Client: The target is an alpha/beta hydrolase from Lactobacillus mulieris: MKIYIYLHGGPFFILENLNDDPFTQYFNKMLKNVFIINYPVVKRRGGVIDFQYVYQEIERLKIEKTNYELYLIGESYGGYLASLFSKYNLVEKIICISGFVSIKY

The starting minibinder is: SDDDDDEIVVRFAIEVISKGELTIAIISVELNGKKVLELSYLKKSPFTEEAIERLRSVLKKFINEVEGNDLSPEQLEEALLKLLQSILEVILEN

Predicted complex (target, then binder):
């Protein structure tokens, strides 16, 4: 079984309601078992605080969901955070989405 | 006229980089010179030629759906979302 961990891009602050993010809505419709990590969006010093937050959440998820493969998906800044995990053995695959334009605006 | 200028031209690129156990695929799509989709994905095993050909097939299908039709903005966004889903299905299967 697979869990898709999603790291949002903009906005430049923690989301009050994760369902307000359009990309989160699209992934919830396209994929099953989506787990969204609402990292604090501190960005300073290469995003080390955000990375540590995500790292801790992934480790917790591995303990709680031992029979699942974990896939990491990030958009924009969240894609950058996801790429930092390439040197660790926490997730099976990493997908970085650097561009996707909503045609509505 | 605005009607004559509404035609959409699609371009795409797939780049695969292998370094040791890590494989990086970069997929990009442009509409009328604007990049509307770009993703990179990283895995610890090589892509098969079959997976790459499936990606090309998905992208060519998208081109045929967009360039050959007069799509509304809503229809075009739906086509882009279907394209993203199709790309994800190929890369997550491998």
């Amino acid at each position: 079984m697979k869990i898709y961990i999603y790291l949002h891009g903009g906005p430049f602050f923690i989301l009050e309601n994760l369902n307000d993010d359009p990309f989160t809505q699209y992934f919830n419709k396209m994929l099953k078992n989506v787990f969204i990590i609402n990292y604090p969006v501190v960005k300073r010093r290469g995003g080390v605080i955000d990375f540590q937050y995500v790292y801790q959440e992934i480790e917790r998820l591995k303990i709680e969901k031992t029979n699942y493969e974990l896939y990491l998906i990030g958009e924009s800044y969240g894609g950058y955070l996801a790429s930092l995990f390439s040197k660790y053995n926490l997730v099976e695959k990493i997908i970085c989405i650097s561009g996707f334009v909503s045609i509505k605006y | 006229s605005d009607d004559d200028d509404d035609e959409i031209v699609v371009r795409f690129a797939i780049e695969v980089i292998s370094k040791g156990e890590l494989t990086i695929a970069i997929i990009s799509v442009e509409l009328n010179g604007k990049k509307v989709l770009e993703l990179s994905y990283l895995k610890k095993s090589p892509f098969t030629e079959e997976a790459i050909e499936r990606l090309r097939s998905v992208l060519k299908k998208f081109i045929n759906e967009v360039e050959g039709n007069d799509l509304s903005p809503e229809q075009l966004e739906e086509a882009l979302l279907k394209l993203l889903q199709s790309i994800l299905e190929v890369i997550l299967e491998n």

Consultant: Every structure and outcome here reflects a computed prediction of the interface, not a laboratory measurement.

Client: Binder Y41, on the third strand, rests against target I95. Does Y to F at position 41 damage the interface?

Consultant: No, binding likely holds, and the starting design remains the template. F41 lies against target I95 and K93, suggesting that the ring is enough here.

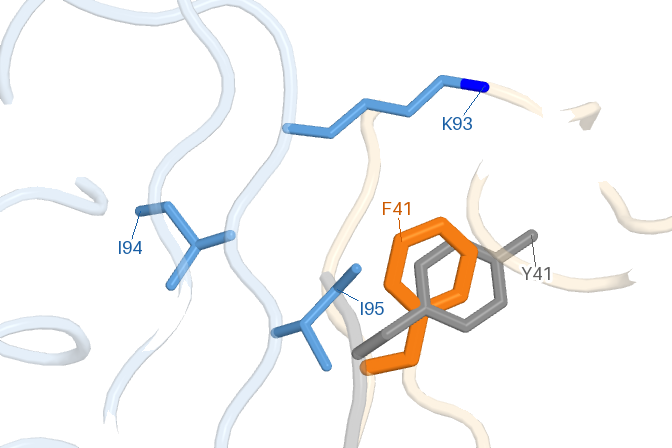
Y to F at position 41 near target K93 and I95, with the old side chain gray, the new one orange and target residues blue. In every panel, a dashed line is a polar contact in that particular model; some don't hold up in repeat predictions, and the text doesn't count them.

Client: L80, on the binder's second helix, touches target F100. Is L to K at position 80 a downgrade?

Consultant: No, a predicted upgrade, and it becomes the template. K80 has no stable target contact, but binder L39 now reaches target I95, and L88 reaches target F27 and M30. The helix may settle differently, with lysine suiting an exposed edge.

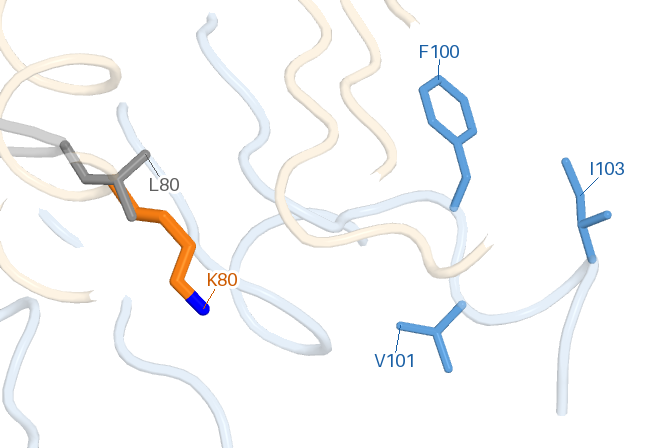
L to K at position 80, with target F100, V101 and I103.

Client: On the third strand, L37 grazes target I97, while L39 sits against I95 and I97. How would you classify L to S at position 37 with L to K at position 39?

Consultant: Predicted binding is sharply decreased, and the mutant has no reliable placement. Polar groups probably suit these isoleucines poorly, though either mutation could be responsible.

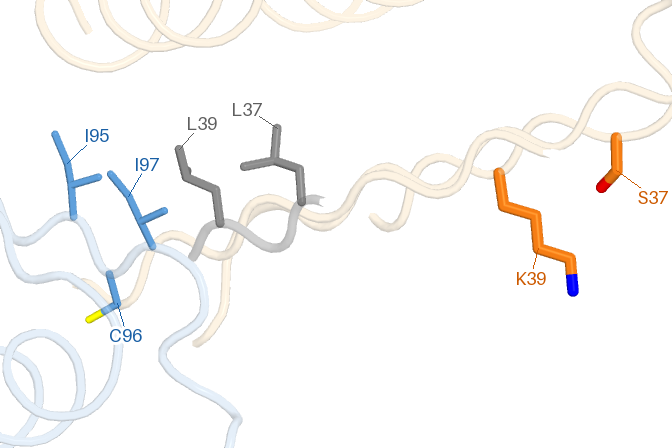
L to S at position 37 and L to K at position 39, overlaid on the template's pose beside target I95, C96 and I97.

Client: S40 pairs with target C96 through backbone hydrogen bonds. What does S to I at position 40 do to affinity?

Consultant: Predicted affinity falls, so serine stays. I40 keeps the same pairing, and the contacts do not explain the drop.

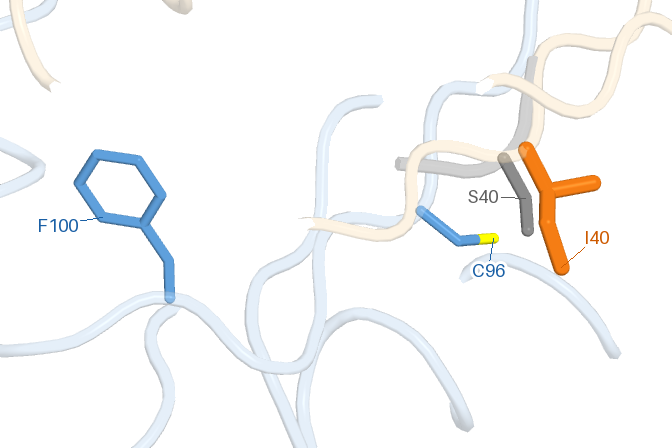
S to I at position 40, with target C96 and F100.

Client: L88, on the second helix, nestles against target F27 and M30. Does L to I at position 88 damage binding?

Consultant: It does; predicted binding suffers, and the docking becomes uncertain. Isoleucine is just as greasy but branches nearer the backbone, so shape may matter here.

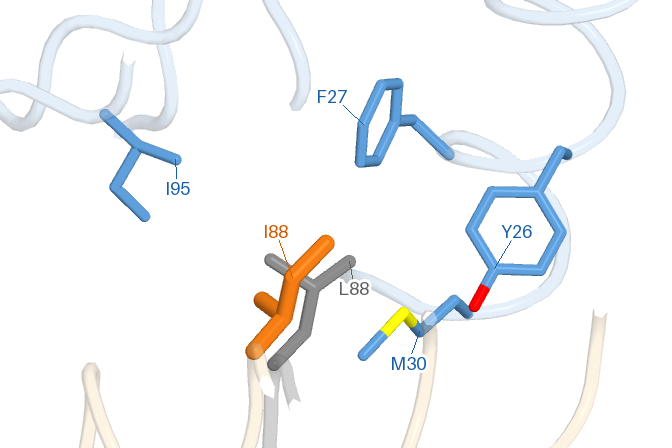
L to I at position 88, with target Y26, F27, M30 and I95.

Client: At that same leucine, does L to E at position 88 improve on the template?

Consultant: No, predicted binding declines steeply, with no dependable pose. A carboxylate among nonpolar side chains would probably give up water without gaining a partner. Leucine stays.

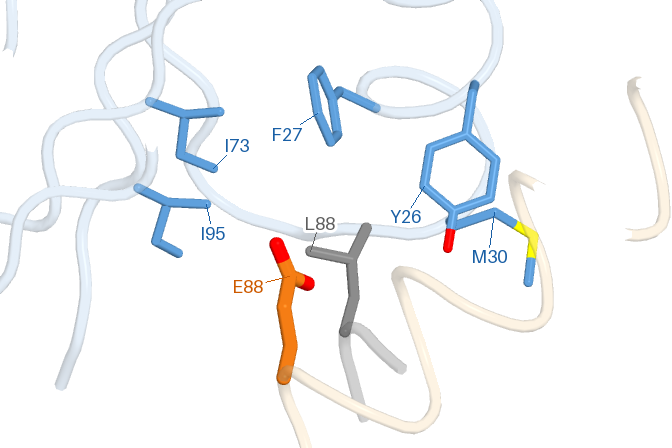
L to E at position 88, with target F27, M30, I73 and I95.

Client: L42, on the third strand, meets target I94 through both backbone pairing and its side chain. Does L to M at position 42 harm the interface?

Consultant: No, it likely benefits binding, and this mutant is the new template. M42 keeps the same contacts, so the reason is unclear; flexible methionine may simply fit more comfortably.

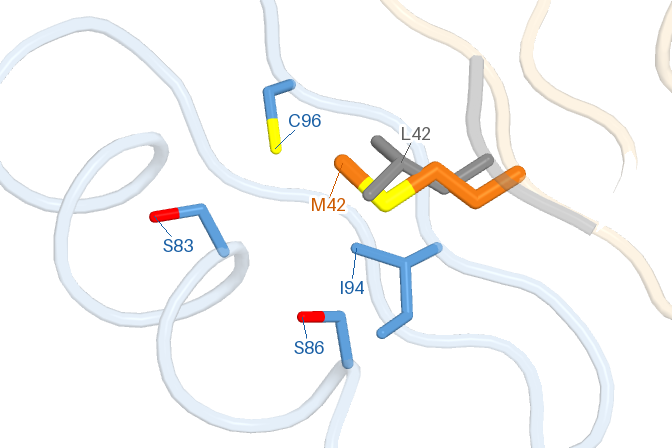
L to M at position 42, with target S83, S86, I94 and C96.

Client: The next mutant combines I to L at position 24, L to I at position 39, E to R at position 77 and L to H at position 83. L39 touches target I95 and I97, E77 hydrogen-bonds to target S102, and the others make no lasting target contact. Is it a downgrade?

Consultant: Yes, a large predicted downgrade, with no convincing bound arrangement. Reshaping position 39 or reversing the charge at 77 could disturb the interface, but no mutation can be singled out.

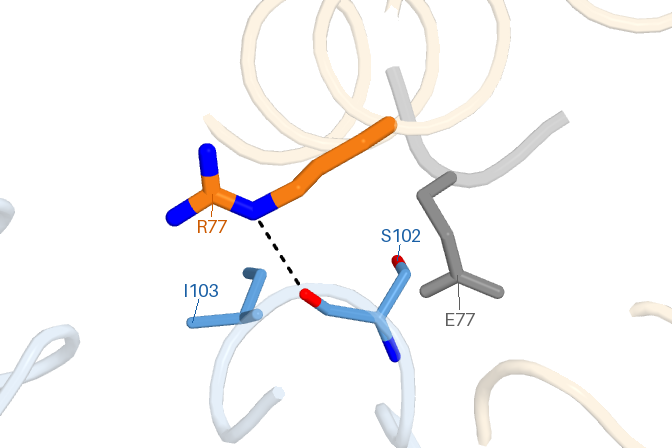
E to R at position 77, with target S102 and I103.

Client: K43, on the third strand, leans on target K93, and E89, on the second helix, brushes target M30. How do you classify K to Q at position 43 with E to I at position 89?

Consultant: Predicted binding is decreased, so neither is kept. Q43 adds a hydrogen bond to target K93, and I89 still only skims M30. Meanwhile, binder Y41 loses its hold on K93, and E38 its backbone bond to target G99. Those losses may outweigh the gain.

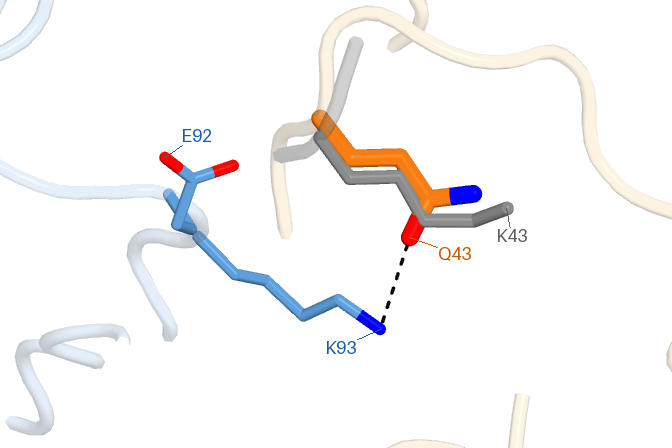
K to Q at position 43, with target E92 and K93.

Client: A25, on the second strand, makes no regular target contact, while S40 pairs with target C96. How does affinity respond to A to L at position 25 with S to I at position 40?

Consultant: Predicted affinity rises, and both enter the template. L25 stays off the target and I40 keeps its pairing, while binder E38 loses some hydrogen bonds to target S98 and G99. Since I40 alone fared worse earlier, it may depend on L25 or the newer M42, perhaps through packing within the binder.

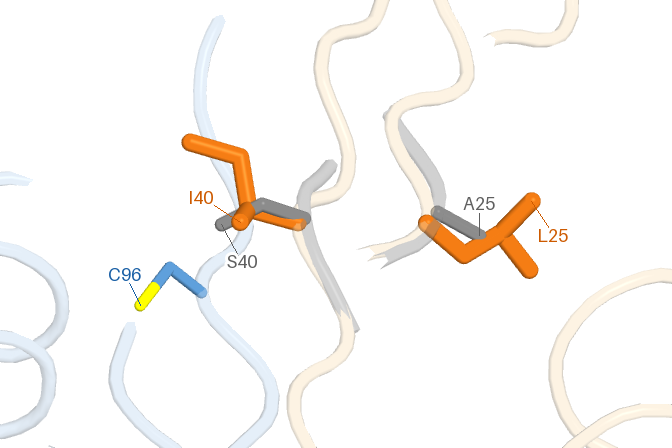
S to I at position 40 and A to L at position 25, with target C96.

Client: Y41 now hydrogen-bonds to target K93 and lies against K93 and I95, while K43 also touches K93. Does Y to F at position 41 with K to Q at position 43 damage binding?

Consultant: It doesn't; predicted binding is stable, and the template stands. F41 touches only I95, while Q43 hydrogen-bonds to K93, possibly standing in for the missing hydroxyl.

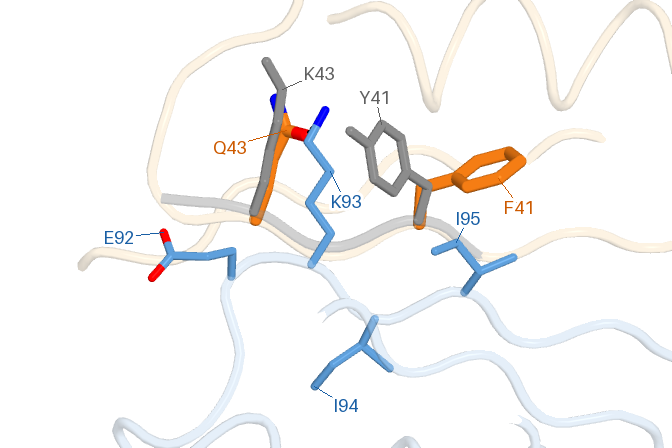
Y to F at position 41 and K to Q at position 43, with target K93 and I95.

Client: Does Y to F at position 41 alone, at that same tyrosine, improve on this template?

Consultant: No, predicted binding declines. F41 touches target K93 and I95 but cannot form the hydrogen bond, and binder L37, L81 and L84 come away from target F100. The starting design lacked that bond, which may be why it tolerated the swap. The hydroxyl's value seems to depend on context.

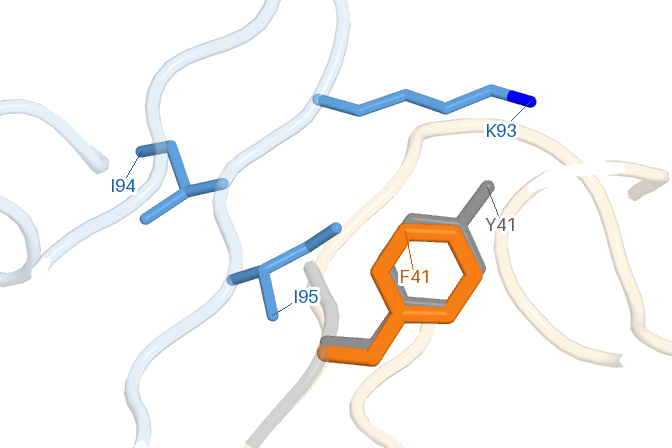
Y to F at position 41, with target K93, I94 and I95.

Client: L92, ending the second helix, sits among target Y4, L31, Y71 and I95, with a backbone hydrogen bond to target K2. Does L to E at position 92 damage the interface?

Consultant: Yes, binding likely suffers badly. E92 keeps the backbone bond and touches K2 and Y4, but leaves L31, Y71 and I95. This largely nonpolar site probably disfavors an acid, even with a lysine nearby.

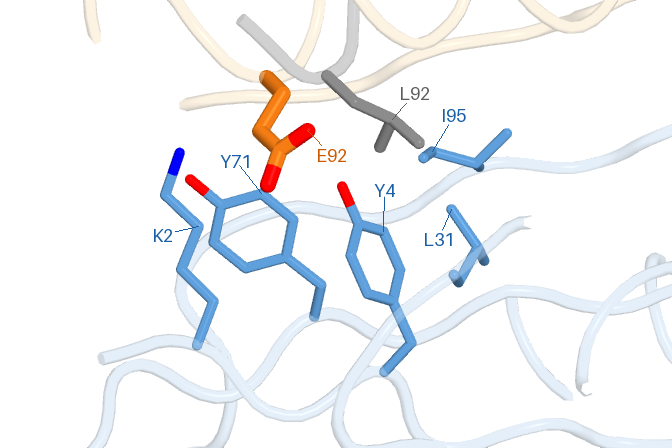
L to E at position 92, with target K2, Y4, L31, Y71 and I95.

Client: Consider L to H at position 39, L to M at position 81, L to E at position 84 and E to I at position 89. On the target, L39 touches I95 and I97, L81 touches F100, L84 touches Y26, I97 and F100, and E89 grazes M30. Is this a downgrade?

Consultant: Yes, a severe predicted downgrade, without a trustworthy pose. Histidine at 39 and glutamate at 84 bring polarity to an oily surface and are plausible causes, though neither is isolated.

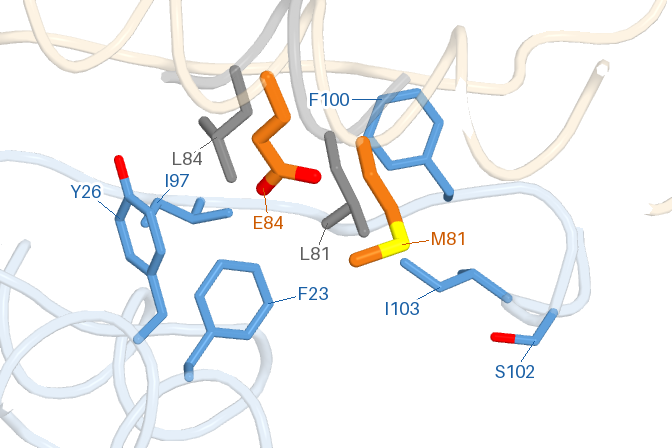
L to E at position 84 and L to M at position 81, with target F23, Y26, I97 and F100.

Client: How would you classify Y to F at position 41, L to M at position 55, G to P at position 68 and L to A at position 92 together? Y41 and L92 hold the contacts just described; L55, on the first helix, and G68, in a loop, have no steady ones.

Consultant: Predicted binding is increased, making this the template. F41 rests on target I95, A92 keeps only target K2, and M55 and P68 stay off the target. Binder E77 and K80 gain hydrogen bonds to the backbone of target V101 and G99, and L84 reaches target F27, while L88 leaves F27 and M30. The helix may have resettled, but no single mutation earns the credit. Alanine's acceptance suggests that glutamate's problem at 92 was more its charge than the lost packing.

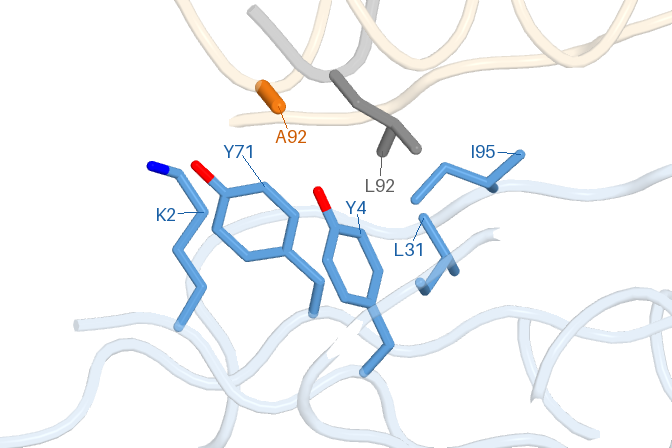
L to A at position 92, with target K2, Y4, L31, Y71 and I95.

Client: E38 pairs its backbone with target S98. What does E to Y at position 38 do to affinity?

Consultant: Predicted affinity falls sharply, so glutamate stays. Y38 preserves the pairing, leaving the drop unexplained by the contacts.

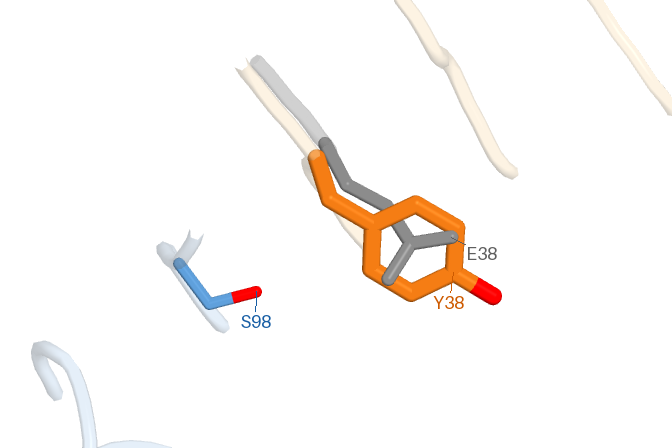
E to Y at position 38, with target S98.

Client: Which design is best overall?

Consultant: The current template, carrying L25, I40, F41, M42, M55, P68, K80 and A92. Its interface is modelled with confidence, and it is predicted to bind far better than the start: SDDDDDEIVVRFAIEVISKGELTILIISVELNGKKVLELIFMKKSPFTEEAIERMRSVLKKFINEVEPNDLSPEQLEEAKLKLLQSILEVIAEN

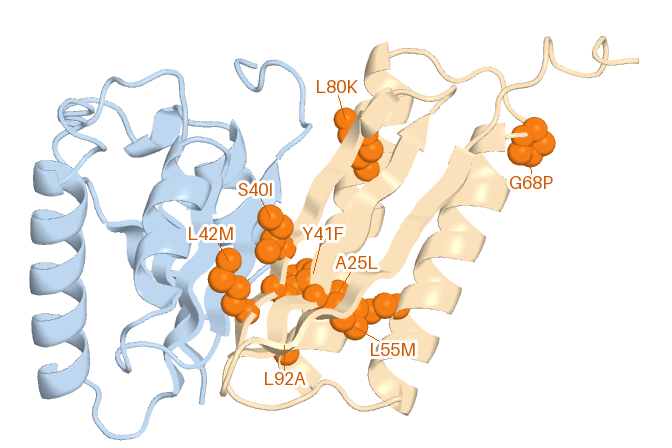
The final complex, with the target pale blue, the binder pale orange and side chains that differ from the start as orange spheres.

Client: What does this target want from a binder?

Consultant: The predictions favor a strand that extends the target's sheet, with binder positions 38, 40 and 42 pairing with target S98, C96 and I94. They prefer glutamate over tyrosine at 38 and methionine over leucine at 42, while isoleucine at 40 depends on its surroundings. Leucines at 37 and 39 and an aromatic ring at 41 cover target F100, I97 and I95.

They also favor a helix whose leucines at 81, 84 and 88 cover target F23, Y26, F27, I95, I97 and F100. At its edge, E77 and K80 hydrogen-bond to the target's backbone, and position 92 can be leucine or, alongside other mutations, alanine.

They argue against acids at 88 and 92, isoleucine at 88 and, less certainly because those mutations came in groups, replacing the leucines at 39 and 84.